Biochemist: The target is Cell division control protein 73 C-terminal domain-containing protein, from leotiomyceta: MSKPLSSTVSSKRSDPIILLSPSASSLLRMSNIKTFLDTGLFVPPDHPTLSTQTTANLLHITRTMPSLGEKPFRFILVDSPEHFKPDYWSRVVAVFTTGQIWQFRGYKWREPQELFGHVLGVYVGEKGLPIPTEVKGWGSGVKSFAVERWDERAHGTNVEQETRMSRRWRDREIVEEVWRSIEGYMRGRGEWKR

The starting nanobody, numbered sequentially like the target, is: QVQLQESGGGLVQAGGSLRLSCAASGITISSAAMAWYRQTPGKQRERIAIINVGGKTTYVDSVKGRFTISRDDAKNTMYLQMNSLIPEDTAVYYCNLIRLNGGVLSSFWGRGTQVTVSS

Folding the sequences together gives this model.
């Protein structure tokens, strides 16, 4: 359920919206998206260091987009447009997808090819696995990214020392590429300048 | 320096109960996920119970209904209540702490405590 921000009265409106995939097969869901986009680390959405309960229908990430101005943007993240008013669709700056057609049934543009002519699509998969045929067929309106495969090491050797997940250093690079795509979309629209 | 110290193991008759404790120092457990593992000789260490950051618990089928993981954040200690013990529960039990902080995922282990269930 998305909370309408139009009820928040201020001198400037129209916080940008990022719409996540509702699919249980998505690598990025409400549970891990803030860790990914805000801290630059991929952990699986069911990881025990994340809450396994969805306690909020809406998340926020604050980020400065230098090509758009000095004031930071407050991005609204939701996984359903169920309560969108029609004008909210102009605020959507990215739609995450897994390539499943059923995702789009409740969207303003129910055909993915049409939707991604209006908004940026984002697909994030595992490095080394093929991009779904559906995603490739939707054209350049969907940008594809790949994160390193998750490798859970659950055992130790009697060592009481910190073990870090050192092979995740590339996650930040992917996250910054995703943000650059969002910034490029927003810049191309012209209405996001601050 | 993070340290995890298990206690409460020992010898117990089948059908009996034990309560394991894992006291943490150098780290606050309230921001972490914590788990119990067990290991028998020649086998890989098995995660049998986990309590996530939000407090939700998950168990493997072989202990579900008999074992209960819990934690007391004020005492910085995790527990495993083990009821209706059977000889197959004989193992070394390990405490594990997993923390996600500032984009860094860290894991810590205790030294283990022996549990032996006699018939």
């Amino acid at each position: 359920m998305s909370k309408p921000l139009s009820s928040t009265v201020s001198s400037k409106r129209s916080d940008p919206i990022i719409l996540l995939s509702p699919s249980a097969s998505s690598l990025l869901r409400m549970s891990n998206i803030k860790t990914f986009l805000d801290t630059g680390l991929f952990v699986p959405p069911d990881h025990p260091t994340l809450s396994t309960q969805t306690t909020a229908n809406l998340l926020h990430i604050t980020r400065t987009m230098p090509s758009l101005g000095e004031k930071p943007f407050r991005f609204i993240l939701v996984d359903s447009p169920e309560h969108f008013k029609p004008d909210y669709w102009s605020r959507v700056v990215a739609v995450f997808t897994t390539g499943q057609i059923w995702q789009f049934r409740g969207y303003k543009w129910r055909e993915p090819q049409e939707l991604f002519g209006h908004v940026l699509g984002v697909y994030v998969g595992e490095k080394g696995l093929p991009i779904p045929t559906e995603v490739k067929g939707w054209g350049s309106g969907v940008k594809s990214f790949a994160v390193e495969r998750w490798d859970e090491r659950a055992h130790g050797t009697n060592v009481e020392q910190e073990t870090r997940m050192s092979r995740r250093w590339r996650d930040r690079e992917i996250v910054e590429e995703v943000w650059r795509s969002i910034e490029g979309y927003m810049r191309g629209r012209g209405e996001w300048k601050r | 320096q993070v340290q995890l110290q298990e206690s409460g193991g020992g010898l117990v008759q089948a059908g009996g109960s034990l309560r394991l404790s894992c006291a943490a120092s150098g780290i606050t457990i309230s921001s972490a996920a914590m788990a119990w593992y067990r290991q028998t000789p020649g086998k890989q260490r098995e995660r049998i119970a986990i309590i996530n950051v939000g407090g939700k618990t998950t168990y493997v089928d072989s202990v579900k209904g008999r074992f209960t993981i819990s934690r007391d954040d004020a005492k910085n200690t995790m527990y495993l209540q083990m009821n209706s013990l059977i000889p197959e529960d004989t193992a070394v039990y390990y405490c594990n702490l997993i923390r996600l902080n500032g984009g860094v995922l860290s894991s810590f282990w205790g030294r283990g405590t022996q549990v032996t269930v006699s018939s």

Structural biologist: Every structure and outcome here is predicted by computation, not measured.

Biochemist: The first candidate is p.Val104Glu/p.Ser106Tyr. In the binder's CDR3, Val104 rests against target Arg164, and Ser106 hydrogen-bonds to target Glu162. Does the binder become less sticky?

Structural biologist: Yes, it is predicted to be less sticky, so the starting design stays. Both new residues merely graze the target, and binder Leu100 loses target Thr49. The missing hydrogen bond may matter, but this pair cannot isolate it.

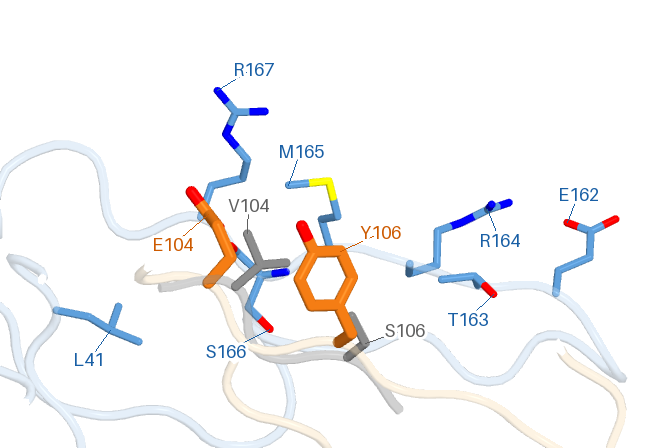
Edits p.Val104Glu/p.Ser106Tyr near target Glu162 and Arg164, with old side chains gray, new ones orange and target residues blue. Only one of the repeated predictions is pictured each time, with dashes for its possible hydrogen bonds; the text counts only contacts that most of the models share.

Biochemist: Gly54, in CDR2, has no stable target contact. Does binding get worse or better with p.Gly54Leu?

Structural biologist: Better, the prediction says, and this becomes the current lead. Leucine lies against target Ser51 and Gln53, probably covering surface that glycine cannot reach.

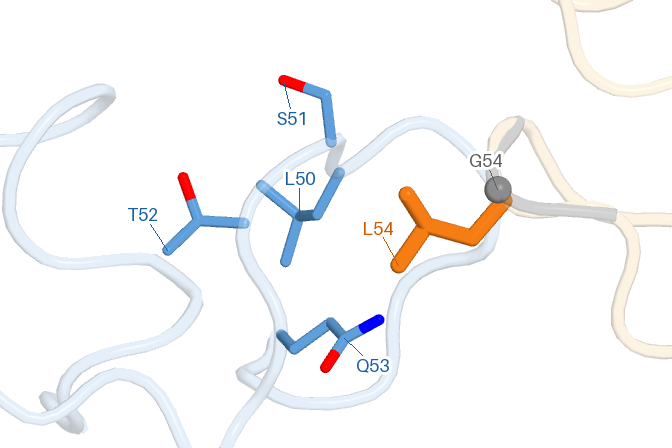
Edit p.Gly54Leu beside target Ser51 and Gln53.

Biochemist: Nearby, binder Asn52 sits against target Pro48. Does p.Asn52Gly leave binding unchanged?

Structural biologist: No, predicted binding goes up, and the edit is kept. Glycine only brushes Pro48, while binder Leu100 picks up target Thr35 and binder Arg111 loses target Val159. Removing the side chain may let the loops settle more comfortably.

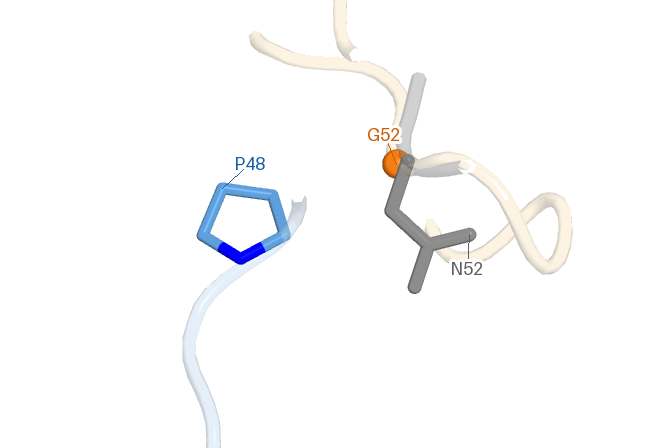
Edit p.Asn52Gly beside target Pro48.

Biochemist: CDR2's Val53 touches target Thr49 and Ser51 and shares a backbone hydrogen bond with target Pro48. Would p.Val53His hold on more firmly?

Structural biologist: No, far less firmly by prediction, so valine stays. No reliable binding arrangement emerges; perhaps the larger, polar ring cannot fit where the backbones meet.

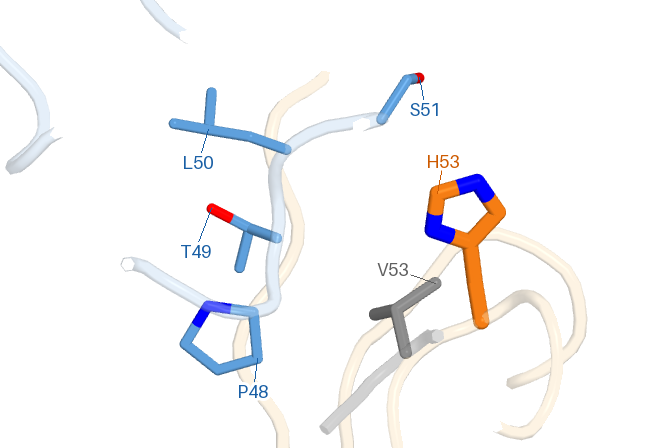
Edit p.Val53His with target Pro48, Thr49 and Ser51.

Biochemist: In CDR3, Gly102 grazes target Thr39, and Val104 meets target Arg164. Your verdict on p.Gly102Pro/p.Val104Glu: tighter, looser or the same?

Structural biologist: Much looser, as modelled, so the pair is dropped. The binder sits differently, with Pro102 against target Ser14 and Glu104 lacking a steady partner. Neither edit can be singled out.

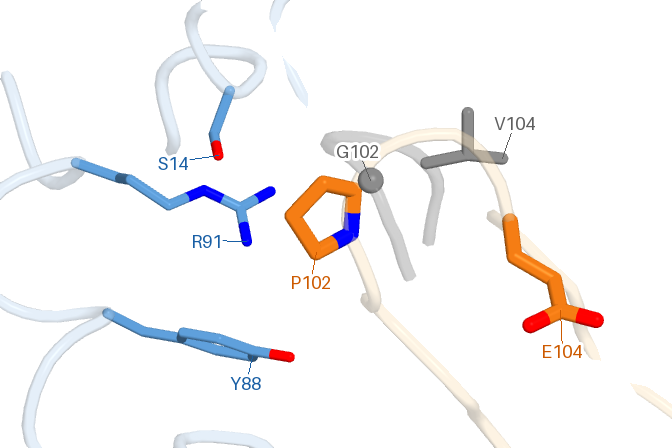
Overlay of p.Gly102Pro/p.Val104Glu with target Ser14, Tyr88 and Arg91.

Biochemist: CDR3's Leu105 nestles among target His47, Thr49, Trp150, His155 and Met165, while binder Phe108 touches target Glu162. Is p.Leu105Tyr/p.Phe108Lys worse at binding than the current lead?

Structural biologist: Yes, it is predicted to be worse and is set aside. Tyr105 keeps those partners except Thr49, and binder Leu100 trades Thr49 for target Val43. Lys108 hardly reaches Glu162 despite their opposite charges, so packing seems lost without a compensating salt bridge.

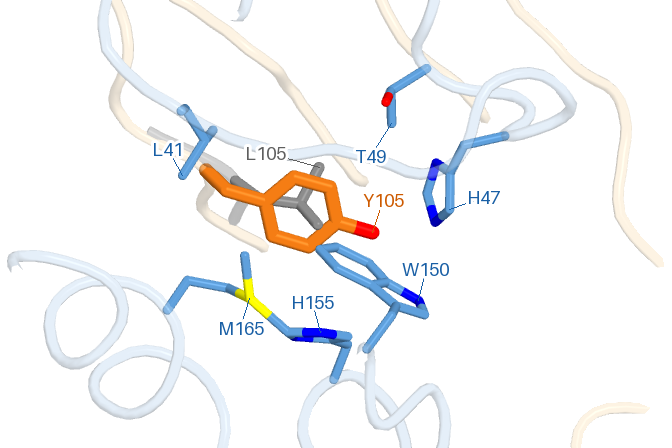
Edit p.Leu105Tyr among target His47, Trp150 and Met165.

Biochemist: With p.Leu105Gln alone, in that same cluster, does the binder become less sticky?

Structural biologist: Yes, far less sticky in the prediction, so leucine stays. The candidate has no dependable placement. Glutamine is similar in size but polar, suggesting that the target's rings and methionine favor a hydrophobic partner.

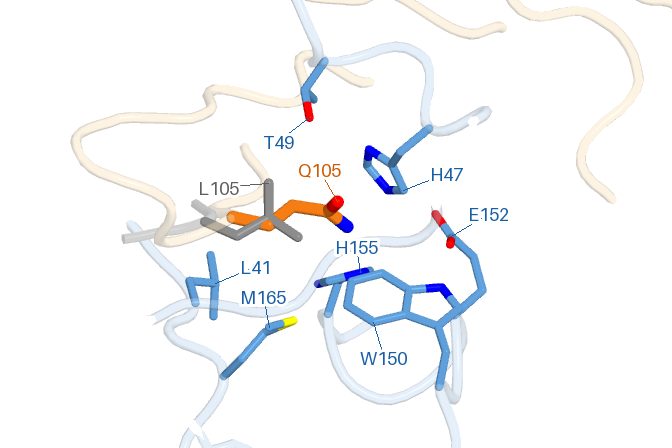
Overlay of p.Leu105Gln with target His47, Trp150 and Met165.

Biochemist: Back to binder Gly102, which skims target Thr39. Is binding worse or better with p.Gly102Pro alone?

Structural biologist: Most likely neither, by prediction, so the current lead stands. Proline leans on Thr39, and binder Gly103 gains a backbone hydrogen bond to it. These extra contacts bring no evident benefit.

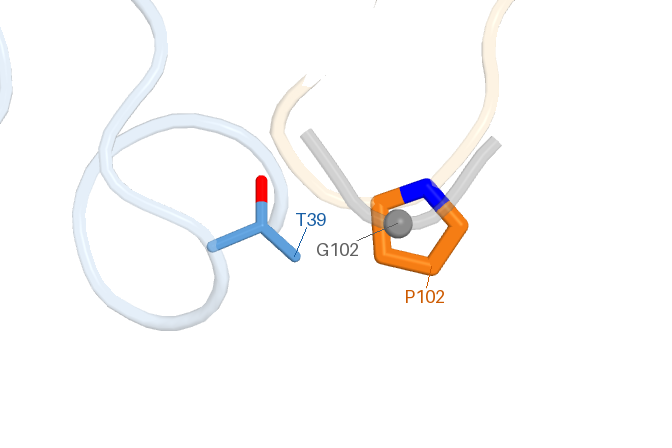
Edit p.Gly102Pro beside target Thr39.

Biochemist: CDR3's Leu100 lies against target Thr35 and Thr49. Does p.Leu100Tyr leave binding unchanged?

Structural biologist: No, computed binding drops sharply, and leucine is retained. No trustworthy arrangement appears. The space between the threonines may be too small for tyrosine's long, rigid side chain.

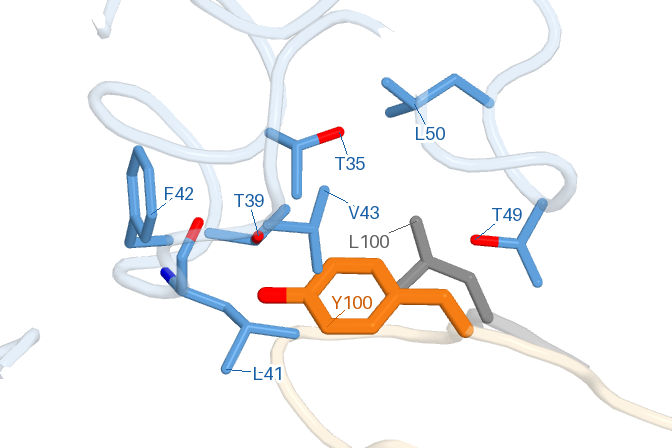
Overlay of p.Leu100Tyr with target Thr35 and Thr49.

Biochemist: CDR2's Thr58 has no steady contact, and CDR3's Ser107 only brushes the target loop from His155 to Thr163. Would p.Thr58Glu/p.Ser107Tyr hold on more firmly?

Structural biologist: Yes, more firmly as modelled, and both edits join the current lead. Tyr107 hydrogen-bonds to target Glu152, while Glu58 finds no partner. Tyrosine's longer reach is a plausible explanation, though the edits' contributions are not separated.

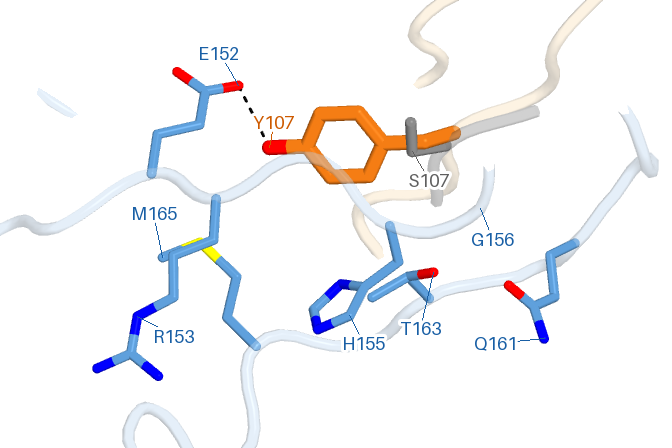
Edit p.Ser107Tyr near target Glu152 and His155.

Biochemist: Binder Gly103 skims target Thr39 and Leu41, and binder Leu105 contacts target His47, Thr49, Trp150 and Met165. Is p.Gly103Gln/p.Leu105Lys tighter, looser or the same?

Structural biologist: Far looser, computationally, so it is discarded. It cannot be placed with confidence. Burying lysine's charge in leucine's niche is probably costly, although replacing the glycine could also hurt.

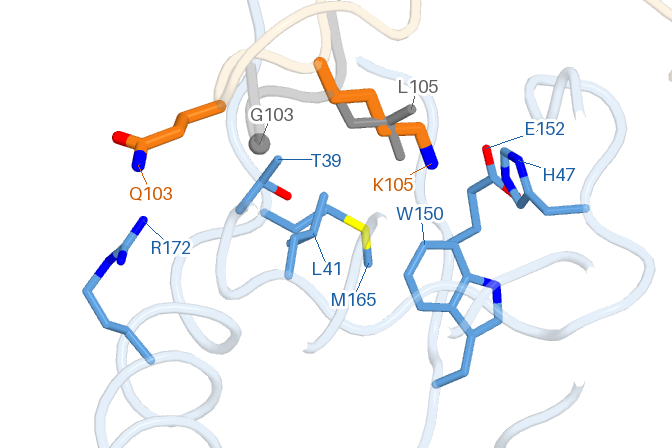
Overlay of p.Gly103Gln/p.Leu105Lys with target Thr39, Trp150 and Met165.

Biochemist: CDR1's Ala33 touches target Pro48 and Thr49, and binder Gly52 grazes that proline. Is p.Ala33Ser/p.Gly52Tyr worse than the current lead?

Structural biologist: Yes, predicted binding is much worse, and neither edit is kept. No convincing complex emerges. Tyrosine may crowd the proline, or serine's hydroxyl may suit it poorly.

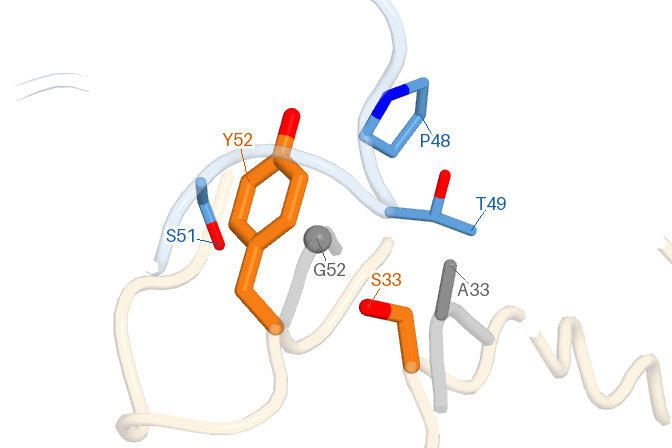
Edits p.Ala33Ser/p.Gly52Tyr with target Pro48 and Thr49.

Biochemist: Binder Leu54 covers target Ser51 and Gln53. Does reverting it, p.Leu54Gly, make the binder less sticky?

Structural biologist: Yes, less sticky by prediction, so leucine remains. Both contacts vanish, and binder Val53 loses Ser51 too, suggesting that leucine also steadies its neighbor.

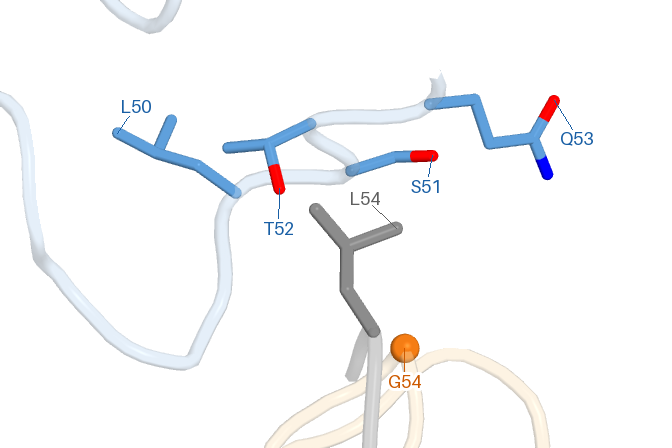
Edit p.Leu54Gly beside target Ser51 and Gln53.

Biochemist: Binder Val53 has its backbone bond to target Pro48, and binder Gly102 its faint touch on target Thr39. Is binding worse or better with p.Val53Phe/p.Gly102Asn?

Structural biologist: Much worse is the expectation, so the current lead holds. Phe53 contacts target Thr49, Leu50 and Ser51, but the backbone bond disappears and binder Leu54 loses target Gln53. Asn102 still only grazes Thr39. Bulk at 53 is the likelier culprit, echoing histidine, though it is not isolated here.

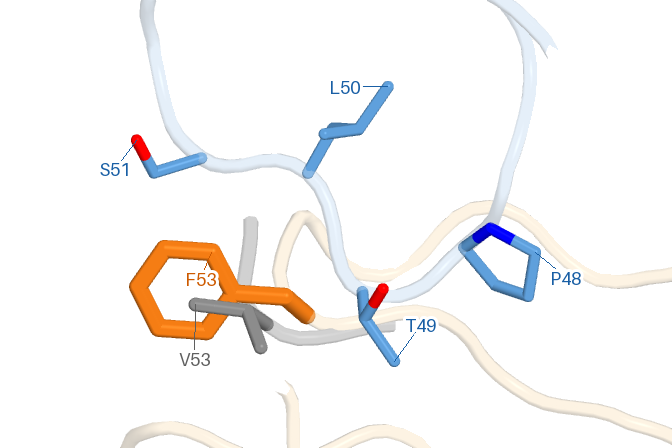
Edit p.Val53Phe alongside target Pro48 through Ser51.

Biochemist: Binder Val104 rests on target Arg164. Does p.Val104Glu alone leave binding unchanged?

Structural biologist: Yes, essentially unchanged in the prediction, and valine stays. Glutamate just brushes target Leu41, forming no salt bridge with Arg164. Its earlier pairings may therefore have suffered from the other edit or the combination, though the lead has since changed.

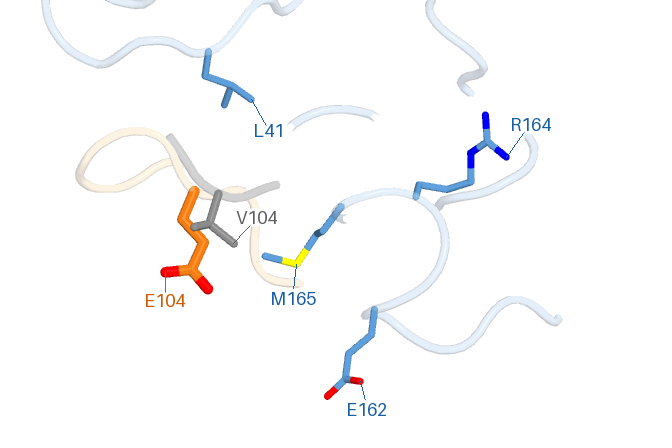
Edit p.Val104Glu near target Leu41 and Arg164.

Biochemist: CDR3's Asn101 has no lasting target contact. Would p.Asn101Glu hold on more firmly?

Structural biologist: No, about as firmly as before, as computed, so it is not adopted. Glutamate finds no partner either, which probably explains the indifference.

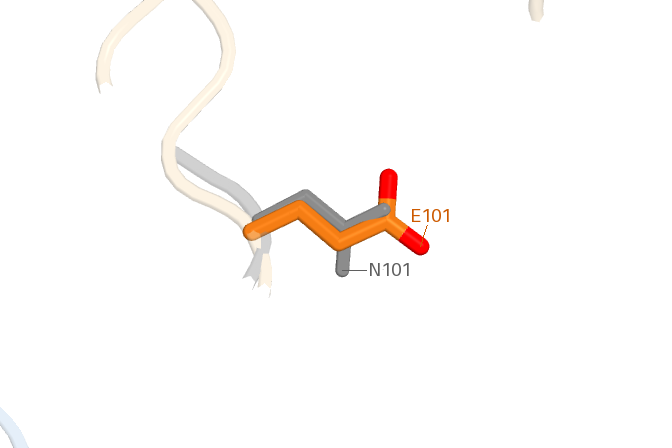
Edit p.Asn101Glu, with no target residue close enough to draw.

Biochemist: Binder Gly103 lightly touches target Thr39 and Leu41. Your verdict on p.Gly103Glu: tighter, looser or the same?

Structural biologist: Much looser in the model, so glycine stays. Glutamate presses on Thr39 and forms a salt bridge with target Arg172, yet binder Leu100 loses target Thr35. The loop may need glycine's small size or flexibility more than a new charge pair.

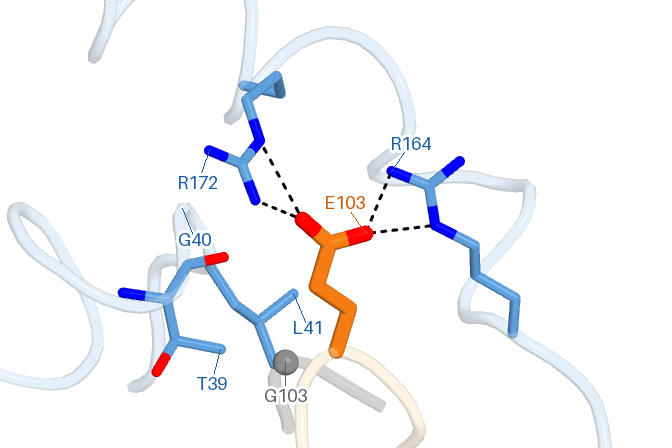
Edit p.Gly103Glu near target Thr39 and Arg172.

Biochemist: Binder Tyr107 hydrogen-bonds to target Glu152. Is p.Tyr107Trp worse than the current lead?

Structural biologist: No, it is predicted to be about equivalent, and tyrosine stays. Tryptophan lies against target His155, Thr163 and Met165 and shares a backbone hydrogen bond with Thr163, apparently offsetting the lost bond.

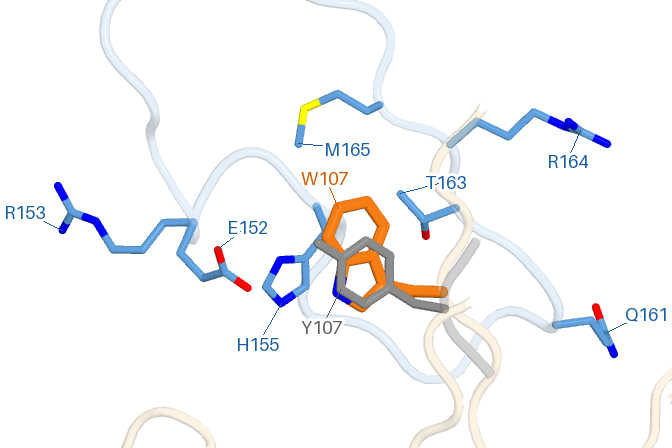
Edit p.Tyr107Trp among target Glu152, His155, Thr163 and Met165.

Biochemist: Which design comes out best overall?

Structural biologist: The one carrying p.Asn52Gly/p.Gly54Leu/p.Thr58Glu/p.Ser107Tyr, with a confidently modelled interface and far better predicted binding than the start: QVQLQESGGGLVQAGGSLRLSCAASGITISSAAMAWYRQTPGKQRERIAIIGVLGKTEYVDSVKGRFTISRDDAKNTMYLQMNSLIPEDTAVYYCNLIRLNGGVLSYFWGRGTQVTVSS

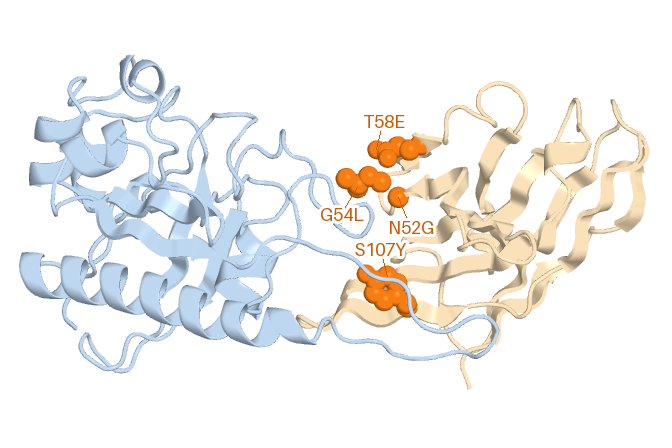
The final complex, with target pale blue, binder pale orange and side chains differing from the start as orange spheres.

Biochemist: What does this target want from a binder?

Structural biologist: Along the target loop from Pro48 to Gln53, the predictions favor a close fit: small binder residues at 33 and 52, compact Val53 with its backbone hydrogen bond, and leucine at 54 to extend the contact.

In CDR3, they favor aliphatic Leu100 against target Thr35 and Thr49, hydrophobic Leu105 against target Trp150 and Met165, and glycine at 103. Binder Ser106, bonded to target Glu162, and an aromatic residue at 107 also seem worth keeping.

They disfavor rings at 53 or 100, polar replacements for Leu105, and glutamate at 103. Positions 101, 102 and 104 each tolerate the single edit tried, but tolerated edits may combine badly, and extra contacts alone do not ensure better predicted binding.